Editing an antibody Fv against a polymerase nucleotidyl transferase domain

The target was a polymerase nucleotidyl transferase domain-containing protein from the Terrabacteria group.

Target sequence: MIEEIRRFMRRVGVVHAIFFGSRQRGDNRPHSDLNLVLLDERFAGQKLGRLLPELQEAWKIDLHLELLPSSPEEFEEMQEWNTLAREAAESGLHIDIQEDTNEECDR

Starting Fv, numbered sequentially along each chain: VH: QVQLVQSGAEVKKPGSSVKVSCKASGGSFSNYDFSWVRQAPGQGLEWMGGISLKDGRANYAQKFQGRVTITADESTSTAYMELSSLRSEDTAVYYCARNAVNSFYMTLAYWGRGTLVTVSS VL: DIQMTQSPSTLSASVGDRVTITCRASEGIQDGLAWYQQKPGKAPKLLIYKADELVSGVPSRFSGSRSGTEFTLTISSLQPDDFATYYCQQGYSLPSTFGGGTKVEIK

Backbone model:
């Protein structure tokens, strides 16, 4: 699962994500959503509406992706009032990748 | 079922304060985030502020900053809203609402019945 | 603050009509848009969350859609129970803000 998340992150050009929730903990049902926060400054403001179809289309696994694309700053602000955002930040698995293409990751 | 029970209607004089309570049942205590929304007679909905029951962190709309205090007691799953320096234009129904659990968005899934606060001289 | 511009403010319709209500956000809010129905003397009732997700028990004649920062509530065939005031609400960024409301009245 984590390698598929890394492949997704590379396809959309995002170097920081947070995988969280029941599937990350391992207590999920077989068809539960995969919950993912994508952190990138590009997601600030109105631009996100134009990118969202591309983000969803880049997800290649037959599981429903519950995706929050957010700027780091907007996500920090959300944590001040949103319990799920705080859970993701505090207890989620933070995934970082390199921006450069890595041939060993894409097979 | 989630149920939100609000305190009863109040009649107040200008310059006084009112404190409205909202007790919640059902669901996990750690997932409770509350909002207060008011509605003046014949008017629309206005978000005033909210609080997380988990850590007591409150946030306010700028319009109410300095006059509103939102608190919570996690042990009783009860949120409180106190509005001070009341004016006649504060006459409204005050709703508490609980945010939907497992959502990144402030979605007001469960609403109390409202508390009418009437401010008259 | 993110302003929610809701239109129309009042709408006259007959049973069986297709009704469309629009909200425009002044900034990007992702799919953090909810729709509420309110009848006189009652608390608002959540109909749609995440722009297009129908709450369990809400009739399927209600639907939501998003195009960028423009959001639409549609009632495909208006029923007597649907004469009410409708509000949109952005829940992405603090302070949360509501549209001005749309009163749907009998023609």
């Amino acid at each position: 699962m984590i390698e598929e998340i890394r492949r997704f992150m590379r396809r959309v050009g995002v170097v920081h994500a947070i995988f969280f929730g029941s599937r990350q903990r391992g207590d999920n049902r077989p068809h539960s959503d995969l919950n993912l926060v994508l952190l990138d400054e590009r997601f600030a403001g109105q631009k996100l509406g134009r990118l969202l179809p591309e983000l969803q289309e880049a997800w290649k696994i037959d599981l429903h992706l519950e995706l929050l694309p957010s700027s780091p700053e907007e996500f920090e602000e959300m944590q001040e009032w949103n319990t799920l955002a705080r859970e993701a930040a505090e207890s989620g698995l933070h995934i970082d990748i390199q921006e450069d293409t890595n041939e060993e990751c894409d097979r | 079922q989630v149920q939100l029970v609000q305190s009863g209607a109040e009649v107040k004089k200008p310059g006084s304060s009112v404190k409205v309570s909202c007790k919640a049942s059902g669901g996990s205590f750690s997932n409770y985030d509350f909002s207060w929304v008011r509605q003046a007679p014949g008017q629309g909905l206005e978000w005033m502020g909210g609080i997380s029951l988990k850590d007591g962190r409150a946030n306010y709309a700028q319009k109410f900053q300095g006059r509103v205090t939102i608190t919570a007691d996690e042990s009783t799953s009860t949120a409180y809203m106190e509005l001070s320096s009341l004016r006649s234009e504060d006459t409204a129904v005050y709703y508490c609402a609980r945010n939907a659990v497992n959502s990144f968005y402030m979605t007001l899934a469960y609403w109390g019945r409202g508390t009418l606060v009437t401010v008259s001289s | 603050d993110i302003q929610m511009t809701q239109s129309p403010s009042t709408l006259s319709a007959s049973v069986g009509d297709r009704v469309t209500i629009t909200c425009r956000a002044s900034e990007g809010i992702q799919d953090g848009l909810a729709w509420y129905q309110q009848k006189p003397g009652k608390a608002p009732k959540l109909l749609i969350y995440k722009a297009d997700e129908l709450v369990s028990g809400v009739p399927s004649r209600f639907s939501g859609s998003r195009s960028g920062t423009e959001f639409t509530l549609t009632i495909s065939s208006l029923q007597p129970d649907d004469f009410a005031t409708y509000y949109c609400q952005q829940g992405y960024s603090l302070p949360s803000t509501f549209g001005g409301g749309t009163k749907v009245e009998i023609k």

Every structure and outcome here is a computer prediction, and none was measured in a laboratory.

1. The first variant was heavy F104L+Y105K, in CDR-H3. Heavy F104 had rested in a hydrophobic patch of target F20, V37, L68, M78, L84 and A85, with its backbone hydrogen-bonded to target N82, while heavy Y105 lay against target L68. Predicted affinity decreased relative to the parent sequence, at this point the starting Fv. The variant could not be placed reliably on the target. Leucine may have filled the patch less well, or lysine may have suited its greasy edge poorly, but the edits could not be separated.

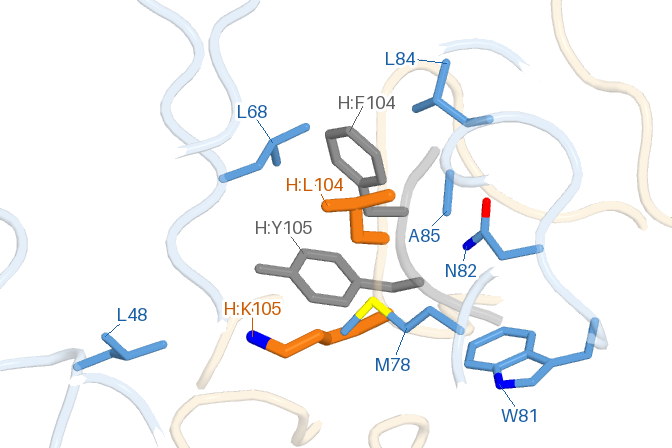
Heavy F104L+Y105K near target L68, M78, N82 and L84, with old side chains in gray, new ones in orange and target residues in blue. Throughout, dashed lines are the polar contacts of just the one model drawn; the discussion ignores those that don't recur across predictions.

2. Light K50H changed a CDR-L2 lysine that had formed a salt bridge with target E66, on a strand. Carrying it, the Fv was predicted to bind far worse than the parent sequence, and no dependable binding geometry emerged. Histidine is shorter than lysine and mostly uncharged at neutral pH, so it probably could not preserve the ion pair.

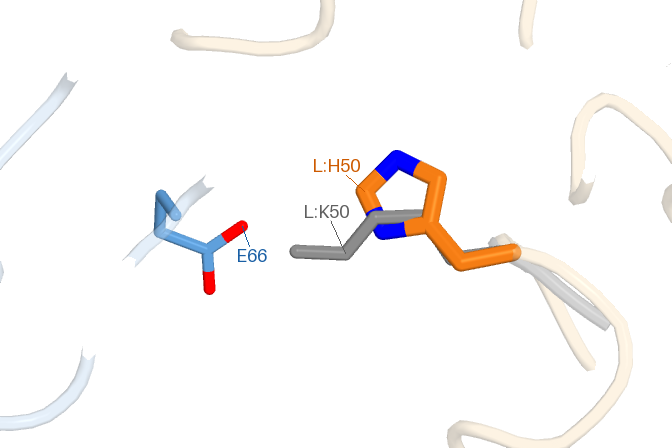
Light K50H and target E66, with the variant overlaid on the parent's pose.

3. Light Y92F+L94D altered CDR-L3. Light Y92 had hydrogen-bonded to target E74 and leaned on target M78, and light L94 had touched target W81. The pair appeared in the model to impair binding severely, leaving the Fv's position uncertain. Phenylalanine lacks the hydroxyl for that hydrogen bond, while aspartate would bring negative charge close to target E80. Either could have been responsible.

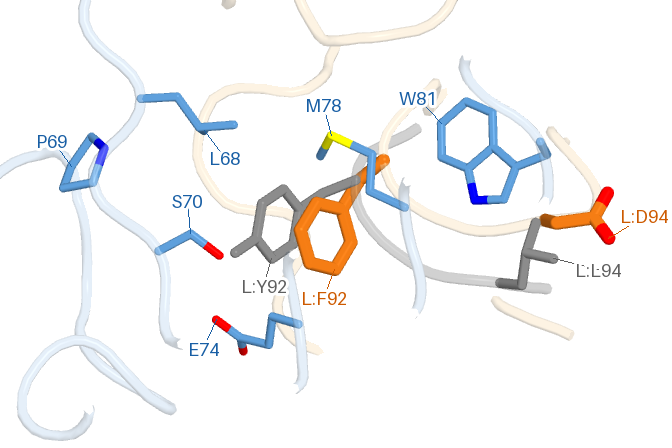
Light Y92F+L94D beside target E74, M78 and W81.

4. Heavy Y105F + light G91Q edited both third CDRs. Heavy Y105 had contacted target L68, and light G91 had only grazed target W81. Computed affinity fell sharply against the parent sequence, and the complex was too uncertain for contacts to be read. A glycine position may leave little room for glutamine, although the missing tyrosine hydroxyl could also have mattered.

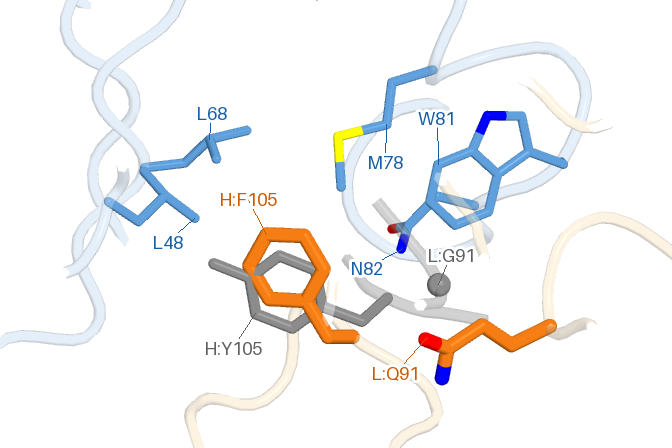
Heavy Y105F + light G91Q with target L68, W81 and N82.

5. Light S93K+L94K placed adjacent lysines in CDR-L3. Light S93 had no consistent partner, and light L94 had lain against target W81. With these edits, the Fv was expected to bind better than the parent sequence. Light K93 lay along target E74 and formed a salt bridge with it, while light K94 paired with target E80 and still touched W81. Heavy W47 also met target W81, heavy K54 met target T83, and heavy S52 moved its hydrogen bond from target R86 to T83. Lysine plausibly suited this acidic, helical surface because it offers a positive tip on a hydrocarbon stem that can rest against a ring. Both edits were carried forward, their separate contributions unknown.

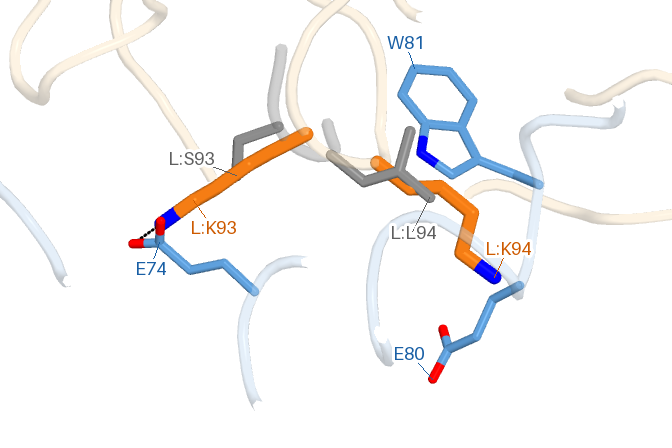
Light S93K+L94K facing target E74, E80 and W81.

6. In heavy S52I+N102Y, the CDR-H2 serine had hydrogen-bonded to target T83, and the CDR-H3 asparagine had just brushed target L84. The modelled effect was weaker binding than the parent sequence. Heavy I52 touched target W81, T83 and R86 but lost the hydrogen bond, and heavy Y102 remained marginal. Heavy D33 gained a bond to the target T83 backbone, while heavy K54 lost both its contact with T83 and a salt bridge to target E87. The added bulk may have disturbed a polar network, though neither edit was tested alone.

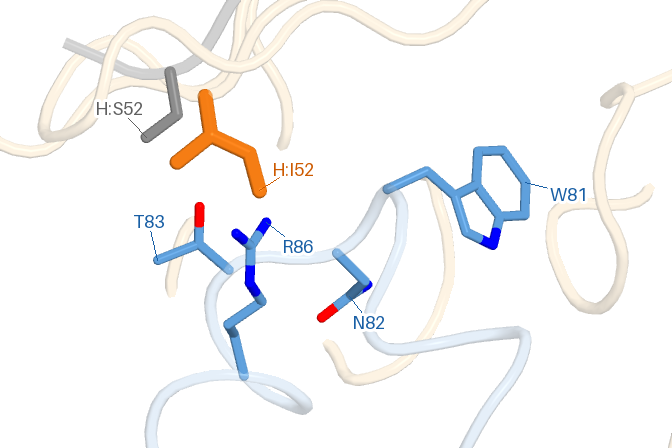
Heavy S52I among target W81, N82, T83 and R86.

7. Heavy R57K+F104S changed the phenylalanine in the hydrophobic patch and a CDR-H2 arginine. Heavy R57 had rested against target R86, despite their shared charge, and formed a salt bridge with target E90. Predicted affinity dropped far below that of the parent sequence, with no trustworthy placement of the Fv. Serine would leave much of the patch uncovered, making it the likelier cause, but lysine may also have been an imperfect substitute for arginine.

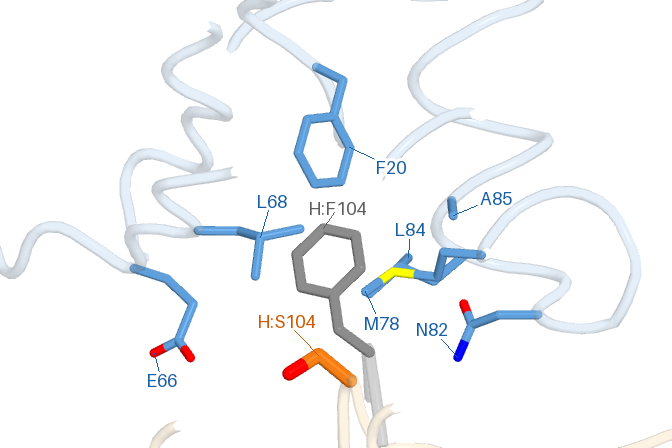
Heavy F104S, overlaid on the parent's pose, with target F20, L68, M78, L84 and A85.

8. Heavy Y105N + light G91V replaced residues that, in this parent, only skimmed target N82 and W81, respectively. The variant was computed to bind much worse than the parent sequence and settled into no reliable pose. Such faint contacts did not explain the loss. Together with variant 4, it suggested that one or both positions help shape the CDR loops or their fit against each other.

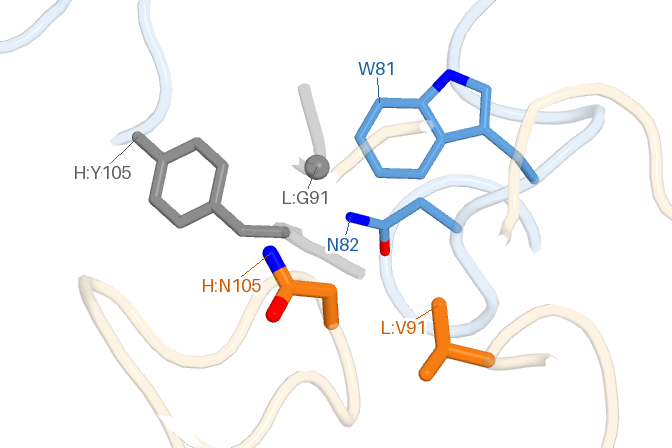
Heavy Y105N + light G91V near target W81 and N82.

9. Heavy D33R reversed the charge of a CDR-H1 residue that had hydrogen-bonded to target T83. In the prediction, it impaired binding relative to the parent sequence. Heavy R33 bonded to target N82 instead, and heavy W47 and light S96 both lost touch with target W81. The long, positive side chain probably fitted poorly near target R86 and shifted the surrounding contacts.

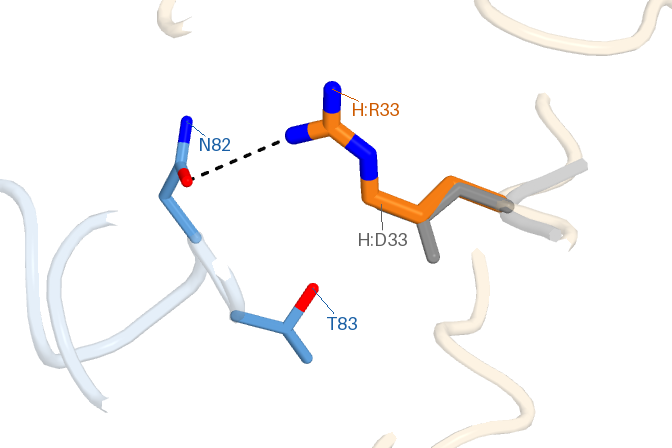
Heavy D33R with target N82 and T83, the parent overlaid on the variant's pose.

10. Heavy S52E + light Y92P replaced the serine bonded to target T83 and the tyrosine that met target E74 and M78. Modelled affinity decreased compared with the parent sequence. The Fv adopted a different pose, in which heavy E52 had no stable partner and light P92 touched target W81 and N82. Proline may have reshaped CDR-L3, or glutamate may have been too long for the serine's site.

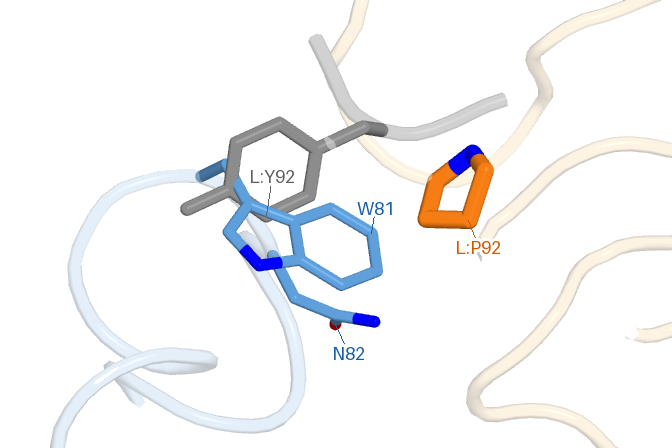
Light Y92P with target W81 and N82, the parent overlaid on the variant's pose.

11. Heavy S103E changed a CDR-H3 residue whose backbone had hydrogen-bonded to target N82, in a loop. Carrying it, the Fv was predicted to bind about as well as the parent sequence. The bond survived, as a backbone interaction often can when the side chain changes. Heavy D33 gained contacts with target T83 and heavy Y105 with target L68, while heavy W47 and light S96 left target W81. These shifts may have cancelled out, and the edit was not kept.

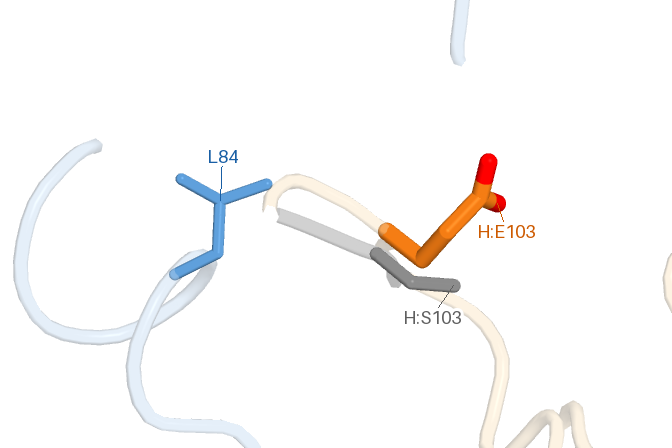
Heavy S103E beside target L84.

12. Heavy R57E reversed the charge of the arginine that lay against target R86 and paired with target E90. The edit appeared, computationally, to impair binding greatly, and no credible pose remained. Glutamate might have attracted target R86, but it would also repel E90 and give up arginine's broad contact surface. A nearby like charge was evidently not enough to make the arginine dispensable.

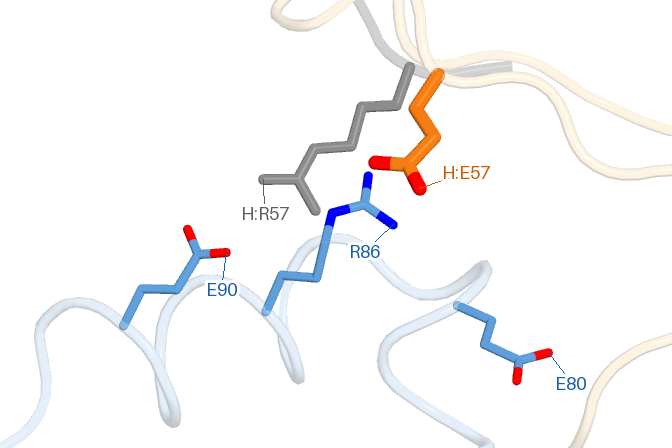
Heavy R57E with target E80, R86 and E90, the variant overlaid on the parent's pose.

13. Light K94R+S96D edited two CDR-L3 residues that had touched target W81, the lysine also pairing with target E80. Expected affinity declined from that of the parent sequence. Light R94 still met target W81 but made no salt bridge, and light D96 had no lasting contact. Heavy W47 lost target W81 and heavy K54 lost target E87, despite gains by heavy D33 and Y105. Arginine's different geometry, or a carboxylate beside the tryptophan, may have loosened this region.

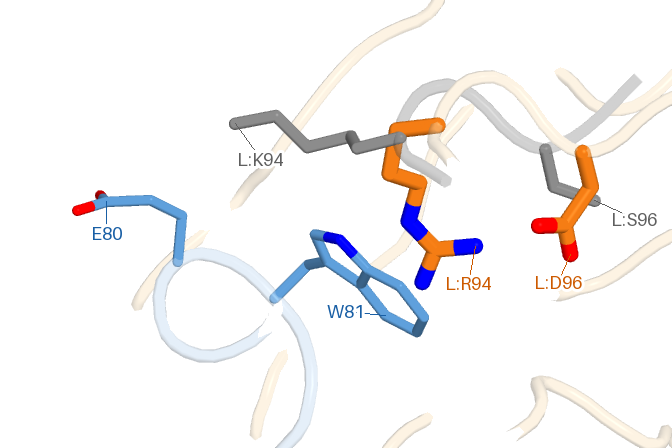
Light K94R+S96D near target E80 and W81.

14. Heavy A100P + light Q30W combined edits in CDR-H3 and CDR-L1. Heavy A100 had no regular target contact, whereas light Q30 had touched target L48 and hydrogen-bonded to the backbone of target P69. This variant was predicted to bind better than the parent sequence. Light W30 spread across target F43, Q46, L48, G49, L52 and P69, kept the backbone bond and added a hydrogen bond to Q46. Light D31 reached target L52, light R66 bonded to the target G49 backbone, and light Y92 switched its hydrogen bond from target E74 to Q46. Tryptophan probably suited this largely nonpolar site by adding a broad ring while retaining a hydrogen-bond donor. Heavy P100 stayed off the target but might have stiffened its loop, so the credit could not be assigned. Both edits were carried forward.

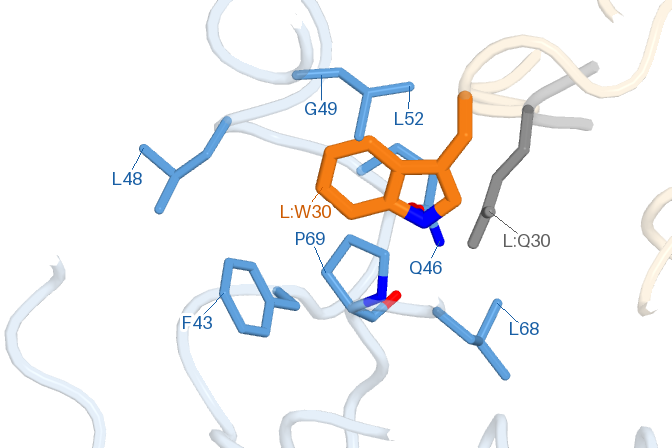
Light Q30W among target F43, Q46, L48, G49, L52 and P69.

15. Light Y92L replaced the tyrosine that now touched target Q46 and M78 and hydrogen-bonded to Q46. In the model, it enhanced binding over the parent sequence. Light L92 retained only the packing against target Q46. The backbone of light G28 gained a hydrogen bond to that residue, while light W30 lost its own and heavy F104 lost contact with target A85. The contacts did not clearly explain the gain, although a smaller side chain may have let target Q46 settle against CDR-L1. The edit was kept.

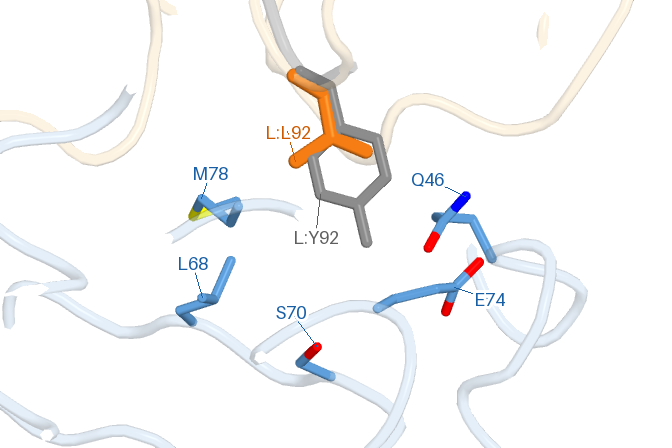
Light Y92L with target Q46, E74 and M78.

The best design overall carried heavy A100P and light Q30W+Y92L+S93K+L94K. Its interface was modelled with confidence, and it was predicted to bind far better than the starting Fv.

Final sequence: VH: QVQLVQSGAEVKKPGSSVKVSCKASGGSFSNYDFSWVRQAPGQGLEWMGGISLKDGRANYAQKFQGRVTITADESTSTAYMELSSLRSEDTAVYYCARNPVNSFYMTLAYWGRGTLVTVSS VL: DIQMTQSPSTLSASVGDRVTITCRASEGIWDGLAWYQQKPGKAPKLLIYKADELVSGVPSRFSGSRSGTEFTLTISSLQPDDFATYYCQQGLKKPSTFGGGTKVEIK

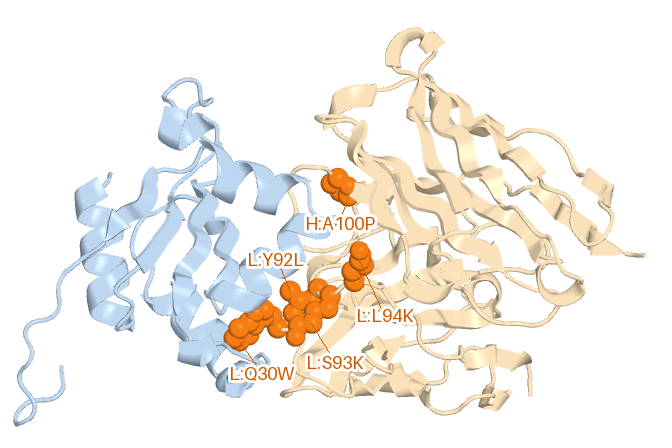
The whole final complex, with the target in pale blue, the Fv in pale orange and the side chains that differ from the start as orange spheres.

The predictions favored large aromatic side chains at two nonpolar sites: heavy F104 against target F20, V37, L68, M78 and L84, and light W30 against target F43, L48, L52 and P69. They favored lysines at light 50, 93 and 94, facing target E66, E74 and E80. Target W81 was surrounded by heavy W47, N59 and M106 and light K94 and S96. Around target T83 and R86, the favored arrangement kept short polar side chains at heavy D33, S52 and D55, together with heavy R57. With light W30 and heavy P100 present, leucine was preferred to tyrosine at light 92, while heavy 103 bonded through its backbone and tolerated glutamate.

The clearest things to avoid, each tested alone, were histidine at light 50 and charge reversal at heavy 33 or 57. Paired edits also argued, less conclusively, against shrinking heavy F104, enlarging heavy S52 or light G91, replacing heavy Y105, and putting acids at light 94 or 96.